Designing a minibinder against Spiroplasma deoxycytidylate deaminase

A protein surface built mostly from loops poses an awkward chemical problem. Its charged side chains and exposed backbone groups are already well served by water, and a binder must compensate for any water it displaces. The site considered here, on deoxycytidylate deaminase from Spiroplasma, mixes such polar groups with aromatic rings. The binder is a helical miniprotein of 74 residues. All structures and binding outcomes described here are computational predictions, with no experimental measurement behind them.

Target sequence: MESIHLYKIMKKRNNYIDWDTYFLAMVELNAMRSKDPNTQVGAVVVNDLKHIIASGYNGLPRGLNDDDFPWSREGKWEETKYPYVVHAEANAILSATFSVRGCTMYTSQFPCYECAKTIVQAGITKVIYSDNKYKDTIQNQVSKKILTTAKVDLVYKKAIKVIIE

Starting binder sequence: MTDEDKYEVAKYFEKYVPGPVEIAADAVEVYVEKPELTEEEVRKKLEEFYGAEQTKMIDALLQLVKKFREKAAQ

This is the structural model for those sequences.
Amino acid sequence: MESIHLYKIMKKRNNYIDWDTYFLAMVELNAMRSKDPNTQVGAVVVNDLKHIIASGYNGLPRGLNDDDFPWSREGKWEETKYPYVVHAEANAILSATFSVRGCTMYTSQFPCYECAKTIVQAGITKVIYSDNKYKDTIQNQVSKKILTTAKVDLVYKKAIKVIIE
Amino acid sequence: MTDEDKYEVAKYFEKYVPGPVEIAADAVEVYVEKPELTEEEVRKKLEEFYGAEQTKMIDALLQLVKKFREKAAQ
């Protein structure tokens, strides 16, 4: 015991961010890649060893040029972004080259009901989301019902702000 | 428009709109942010997007645009 006293044990730093905060920050960084001028959403899929398996952001399907397709929210429906854009959750799942079964998805927004179906079918077992702007709407409750019935854990956690200087 | 304003639009439309309620919130926001457009001009743009036959939905969207334009002017 006397020898330990001599070298004055240095303690680990305590002000590091936790894993959920870290991965939600990675989600925000992914959202910054989105070319949507109004809505930037990210998603990150993480395994039980804390490895990032896949990531995604909302954007056009592969092969569609971002300059040749509309980003507008007004005009004829087929001249807006709405029929063309793919959600971040779907892009993350579809970009994975390893199985996402049993993984946790981190996302900017609570999944829509279409993405909820995809999340369930992919075998994701937990979703951590940082925003739920449309909480308690019928469509949001449908999404929640899909996920909870399939035993997908749902956790809200506020993301920290990410700044690039 | 704040996130609470967008939520209010979504809650209003959740029973009436067959598509994603966030699109209705976007439509209101777009025209709140373009106060230079008259209500008649906004109606024509909404008819272009939703179809002119959607008169009840378009009337409701116009009322919300008017409401949130007035709120933004405070």

The site has two parts. In the starting model, binder helix 1 and the beginning of helix 2 meet the target segment from K133 to Q139, while the rest of helix 2 and helix 3 meet the target loop from R73 to Y82. Each candidate is made from, and compared with, the best design so far, called the parent sequence. Mutations always refer to the binder.

Candidate 1. The mutations Y12→E + Q54→K alter a position in helix 1 and another in a loop, neither of which makes lasting contact with the target. The candidate ranks higher than the starting design and becomes the parent sequence. The new side chains also stay clear of the target. Elsewhere, binder V21 settles against target Y134 and gives up its backbone hydrogen bond to Q139, binder Y7 loses its hydrogen bond to the backbone of target K135, and binder K11 leaves target T137. These shifts do not readily explain the gain, and the contributions of the two mutations cannot be separated.

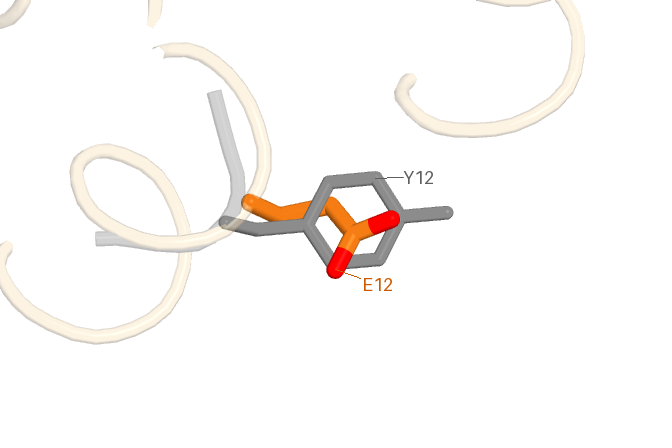
Binder Y12→E, with no target residue near enough to draw; in the close-ups, the old side chain is gray, the new one orange and target residues blue. Only one of the repeated predictions is pictured each time, with dashes for its possible hydrogen bonds; the text counts only contacts that most of the models share.

Candidate 2. Y7→K replaces a helix 1 tyrosine that rests against target Y134. Predicted binding is weaker. The lysine only grazes target residues K133 to D136, and binder K11 loses its hydrogen bond to the backbone of target D136. A flexible, charged chain is probably a poor substitute for a broad ring beside Y134, particularly with two target lysines nearby.

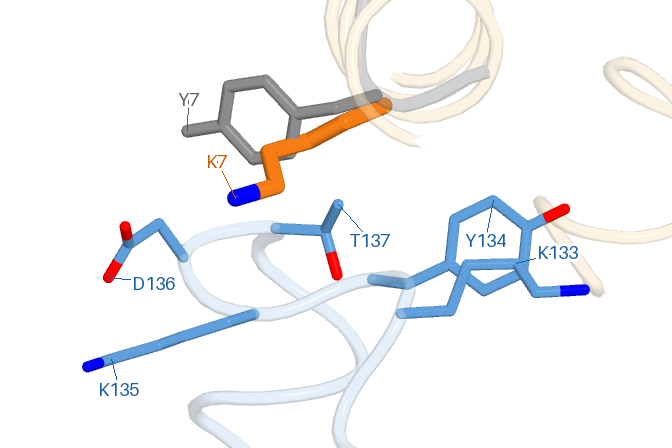
Binder Y7→K beside target K133, Y134, K135, D136 and T137.

Candidate 3. In helix 3, F49→M exchanges a phenylalanine that lies against target W77, T80 and Y82. This candidate comes out behind in the prediction. Methionine keeps only the contact with Y82, and neighboring binder E48 loses touch with target G75. Both side chains are hydrophobic, so the likely difference is shape: a flat ring spans this aromatic patch in a way that a slender chain does not.

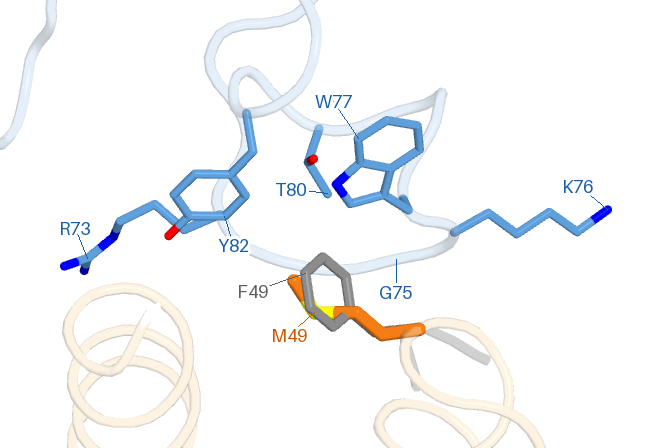
Binder F49→M with the surrounding target loop, including W77, T80 and Y82.

Candidate 4. E14→Q changes a helix 1 glutamate that touches target T137 and I138 and forms a hydrogen bond with the I138 backbone. The mutant underperforms in silico. Glutamine retains all of these contacts, so they offer little explanation. One possibility is that a charged carboxylate accepts a backbone hydrogen bond more effectively than a neutral amide of similar size.

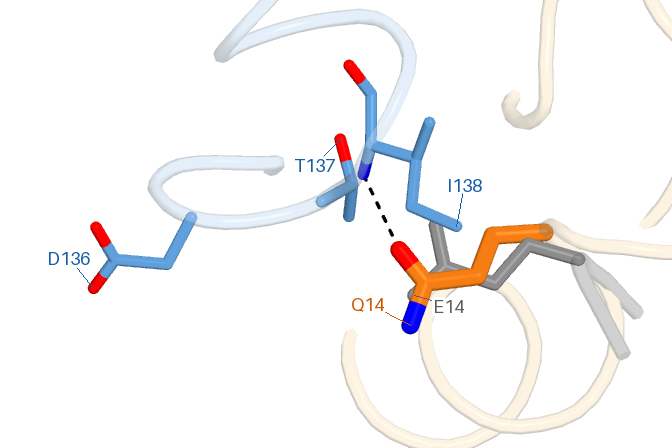
Binder E14→Q near target D136, T137 and I138.

Candidate 5. D26→E lengthens a helix 2 aspartate that lies against target R73 and Y82, making a salt bridge with the first and a hydrogen bond with the second. The ranking is essentially unchanged, and the parent sequence is retained. Glutamate still touches R73 and still bonds to Y82. It loses the salt bridge and the packing with Y82, but reaches target T39 for a new hydrogen bond. The gains and losses appear to cancel.

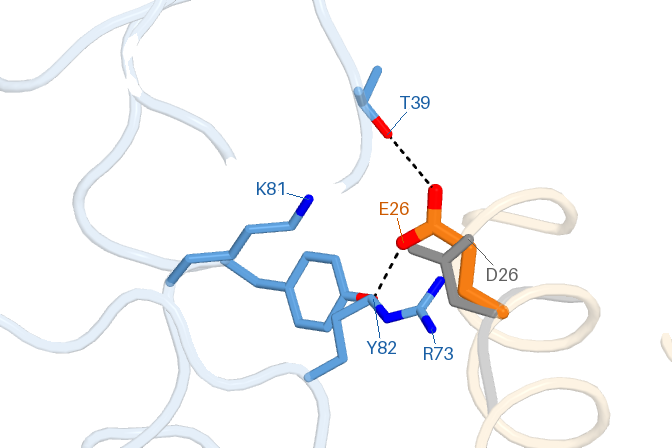
Binder D26→E among target T39, R73, K81 and Y82.

Candidate 6. D3→L + E14→Y removes two acidic side chains from helix 1. In the parent sequence, D3 touches target K133 and sits near the like charge of target D131, while E14 engages target T137 and I138. The candidate ranks far worse. The model cannot place the binder with confidence, so no new contacts can be described. Loss of the carboxylate at position 14 may contribute, as candidate 4 suggests, but D3→L is not tested alone and could share the responsibility.

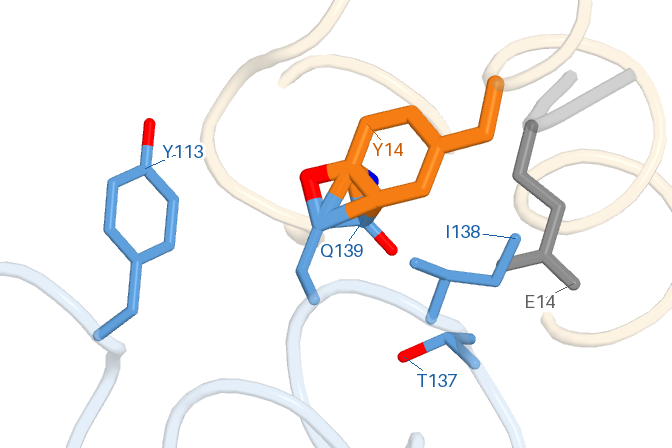
Binder E14→Y with target Y113, T137, I138 and Q139.

Candidate 7. E14→D shortens the side chain that meets target T137 and the I138 backbone while preserving its charge. It ranks lower than the parent sequence. Aspartate makes the same contacts, but binder K6, farther along the helix, parts from target Y134. Charge alone is evidently insufficient, and the shorter reach may require a small adjustment of helix 1. Together with candidate 4, this suggests that position 14 benefits from both the length and the charge of glutamate.

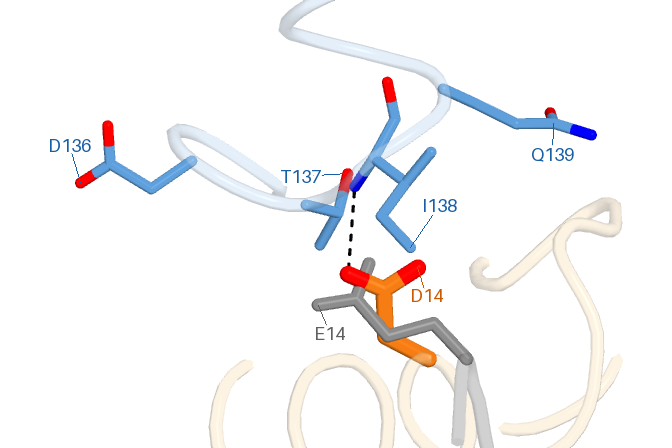
Binder E14→D alongside target D136, T137, I138 and Q139.

Candidate 8. Y7→K + E48→K introduces a lysine at each part of the site. Y7 rests against target Y134, and E48, in helix 3, touches target G75 and K76 near the like charge of E79. Predicted binding is much weaker. Binder K7 merely brushes target K133 and K135, and binder K48 keeps only the contact with target K76. Binder K6 also leaves target Y134, and binder K11 loses its bond to the D136 backbone. The decline exceeds that of Y7→K alone, so E48→K probably adds a penalty in this setting, perhaps by placing a positive charge against K76.

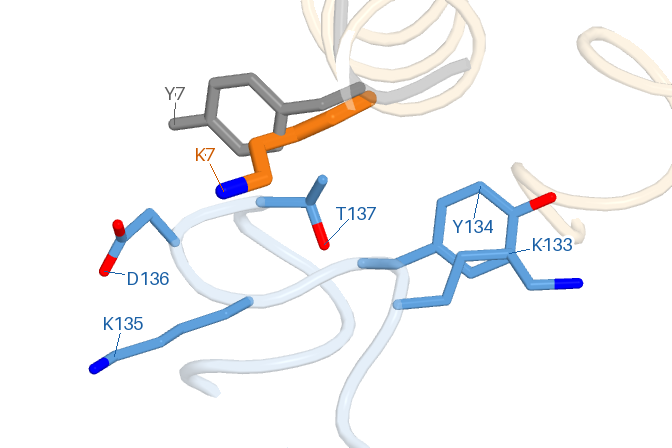
Binder Y7→K next to the target segment from K133 to T137.

Candidate 9. V30→I adds one carbon to a helix 2 side chain that contacts target R73 and E74. The two designs come out about level in the prediction, so the mutation is not kept. Isoleucine touches the same residues as valine. There seems to be room for the extra carbon, but little additional nonpolar surface for it to cover.

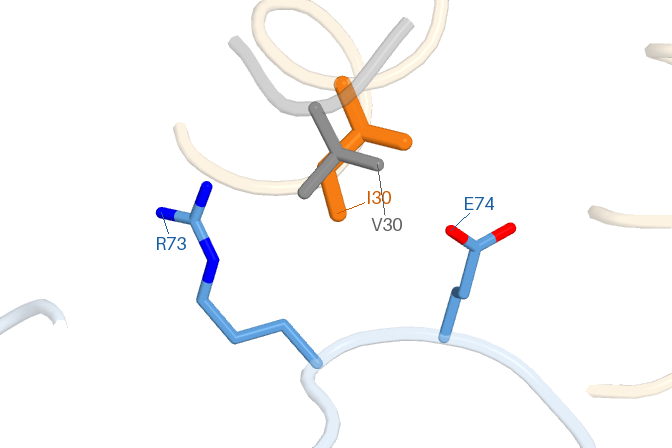
Binder V30→I against target R73 and E74.

Candidate 10. K6→I + F49→Y alters a helix 1 lysine that touches target Y134 near the like charge of K133, together with the phenylalanine that covers target W77, T80 and Y82. The pair underperforms by a wide margin in silico. Binder I6 contacts target K133 and Y134, and binder Y49 keeps the partners of phenylalanine. However, binder D3 separates from target K133, and binder Y7 from target Y134. A β-branched residue may disturb the seating of helix 1, or the added hydroxyl may be poorly accommodated in the aromatic patch. This candidate cannot distinguish the two explanations.

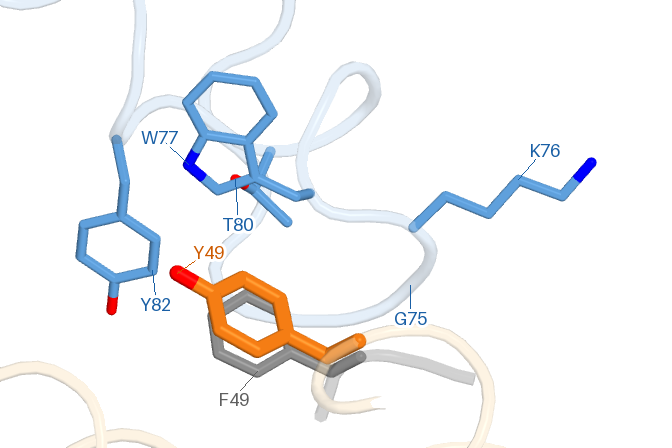
Binder F49→Y facing target G75, K76, W77, T80 and Y82.

Candidate 11. I23→E places an acid at a helix 2 position where isoleucine leans against target Y82. Predicted binding is stronger, and this candidate becomes the parent sequence. Glutamate maintains the Y82 contact without forming a new salt bridge. In helix 1, binder Y7 regains its hydrogen bond to the backbone of target K135 and also touches T137. The contacts leave the cause uncertain. Glutamate may offer its methylene groups to the ring while keeping its charge in water, and an acid near the start of a helix often stabilizes that helix.

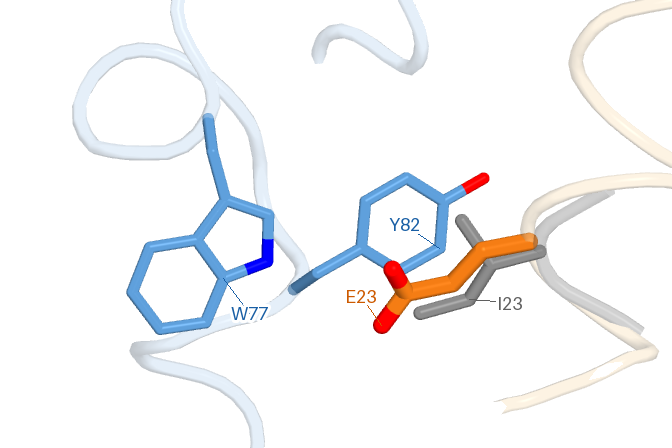
Binder I23→E close to target W77 and Y82.

Candidate 12. In Y7→K + V21→I, the tyrosine being replaced now touches target Y134 and T137 and bonds to the K135 backbone, while the valine, in helix 2, touches Y134. The result ranks far lower. Binder I21 extends to target T137 and Q139 as well as Y134, but binder K7 makes only glancing contacts. As in candidate 8, binder K6 leaves target Y134 and binder K11 loses its bond to the D136 backbone. Loss of the tyrosine probably explains part of the decline, while the effect of isoleucine alone remains unknown.

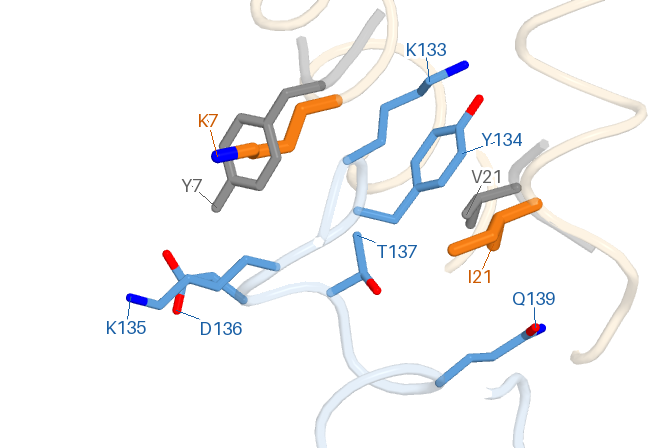
Binder Y7→K + V21→I around target Y134, K135, T137 and Q139.

Candidate 13. V17→G + K45→R changes a loop valine with no persistent target contact and a helix 3 lysine that only skims target E74. This combination outperforms the parent sequence in silico and replaces it. Binder R45 forms a salt bridge with target E74, while G17 remains away from the target. Binder V21 also takes up a contact with target T137 that binder Y7 gives up. The long reach and broad guanidinium group of arginine offer a plausible explanation, but glycine might also ease the turn between helices 1 and 2, and neither mutation can be credited separately.

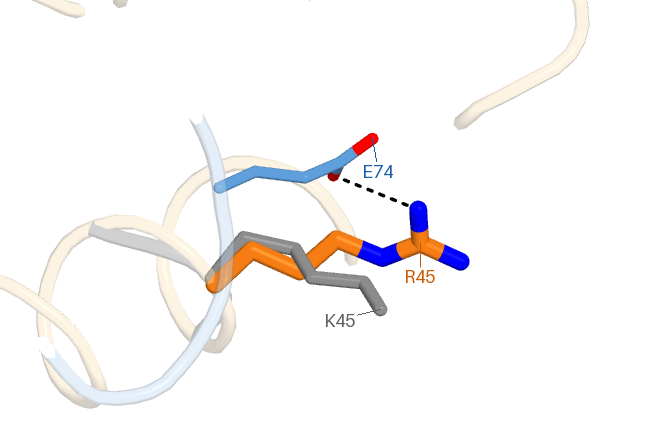
Binder K45→R with target E74.

Candidate 14. A10→G + E23→R trims a helix 1 alanine that touches target Y134 and reverses the charge of the glutamate beside target Y82. The candidate falls far behind in the prediction. Binder R23 still touches Y82, but G10 no longer makes dependable contact, and binder Y7 loses its bond to the backbone of target K135. Glycine removes a packing methyl group and tends to destabilize helices, while arginine forfeits whatever benefit the acid provides. Either effect, or both, could be responsible.

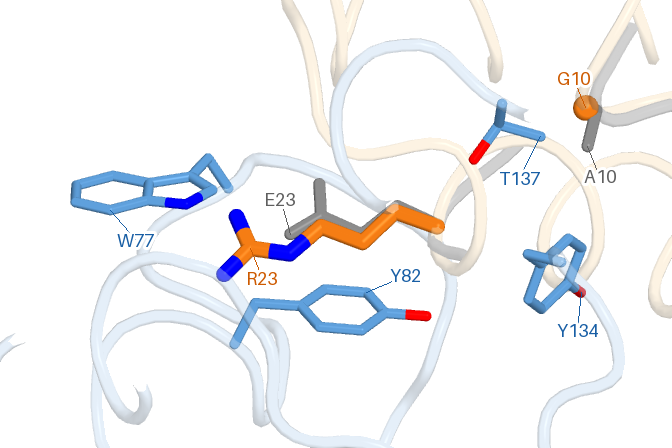
Binder A10→G + E23→R with target W77, Y82, Y134 and T137.

Candidate 15. E14→A + E22→P replaces the glutamate that bonds to the backbone of target I138 and a second glutamate, early in helix 2, that lies against target Y134. Predicted binding is substantially weaker. Binder P22 still meets Y134, but A14 scarcely reaches I138, and the hydrogen bond is gone. Helix 1 appears to shift: binder D3 and K6 lose their packing with target K133, K6 also leaves Y134, and binder Y7 gains a hydrogen bond to target D136. Removing the carboxylate at position 14 is a likely contributor, although proline may impose its own cost.

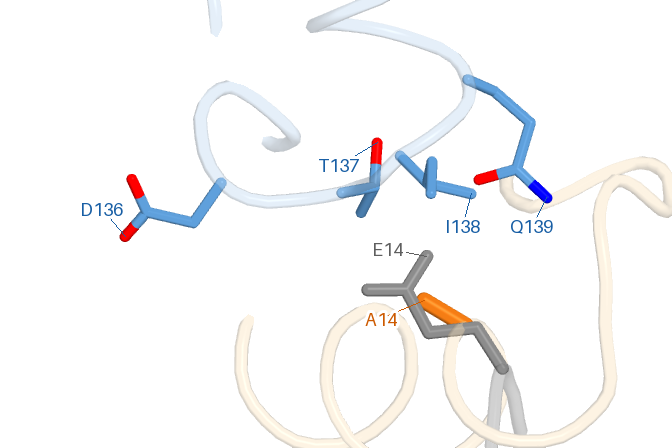
Binder E14→A near target D136, T137, I138 and Q139.

Candidate 16. E33→D shortens a helix 2 glutamate that forms a salt bridge with target R73. The candidate ranks about the same, and the parent sequence stands. Aspartate no longer holds any contact with the target. The lost bridge is probably dispensable because binder D26 and E29 already pair with the same arginine.

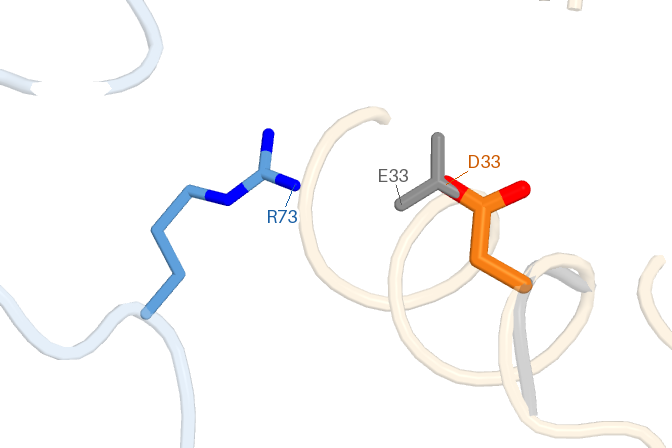
Binder E33→D and target R73.

Candidate 17. E14→Q + P20→L changes the glutamate at target T137 and I138 along with a loop proline that lightly touches target Q139. It ranks much worse. Binder Q14 preserves the contacts of glutamate, and L20 remains marginal to Q139. Binder P18 gains a backbone hydrogen bond to target Q139, but binder K11 loses its bond to the D136 backbone and binder V21 leaves T137. The decline is larger than that of E14→Q in an earlier parent sequence, which suggests that proline helps to shape the loop leading into helix 2.

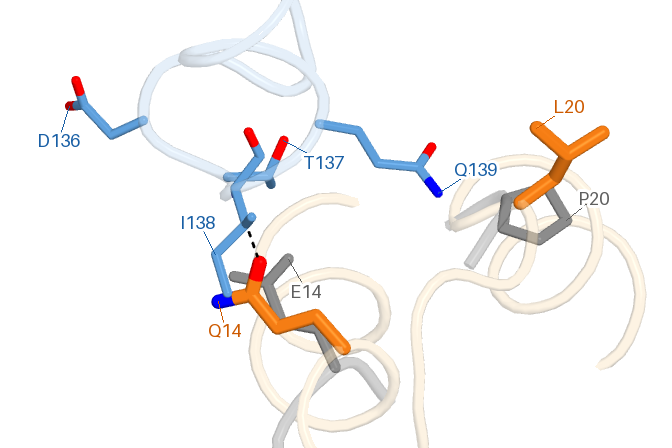
Binder E14→Q + P20→L beside target D136, T137, I138 and Q139.

The best design overall is candidate 13, which carries Y12→E + V17→G + I23→E + K45→R + Q54→K. It ranks far higher than the starting design, and its interface is predicted with confidence.

Final binder sequence: MTDEDKYEVAKEFEKYGPGPVEEAADAVEVYVEKPELTEEEVRKRLEEFYGAEKTKMIDALLQLVKKFREKAAQ

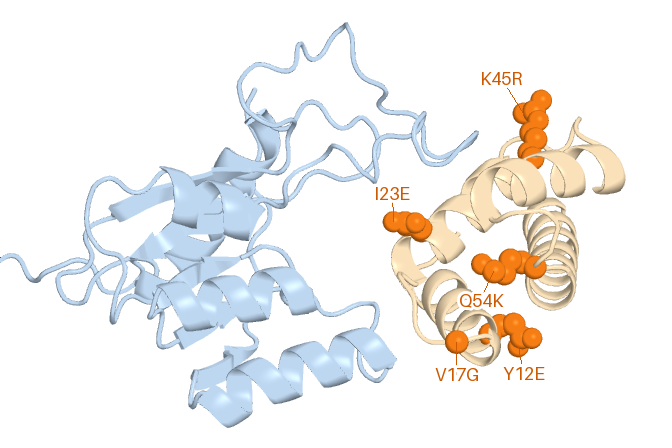
The whole final complex, with the target in pale blue, the binder in pale orange and the side chains that differ from the start as orange spheres.

Along the target segment from K133 to Q139, the predictions favor a binder that surrounds Y134 and forms hydrogen bonds with the exposed backbone. Binder K6, Y7, A10, V21, E22 and A25 gather around the target ring, while binder Y7, K11 and E14 bond to the backbone of target K135, D136 and I138, respectively. The clearest preferences are for tyrosine over lysine at position 7 and for glutamate over either glutamine or aspartate at position 14.

At the target loop from R73 to Y82, the predictions favor phenylalanine over methionine at binder position 49, against target W77, T80 and Y82, and glutamate over isoleucine at position 23. Target R73 is met by binder acids at positions 26, 29 and 33, and target E74 by binder Y31, K34 and R45, although the benefit of R45 is seen only together with V17→G. Positions 26, 30 and 33 tolerate the conservative mutations tested without improving.

The mutations most clearly to avoid are those that remove the ring at position 7 or 49 or alter the glutamate at position 14. Helix glycine at position 10, proline at 22, positive charge at 23 or 48, and loss of the loop proline at 20 also deserve caution, as do D3→L, K6→I, V21→I and F49→Y, but each is tested only as part of an unfavorable pair.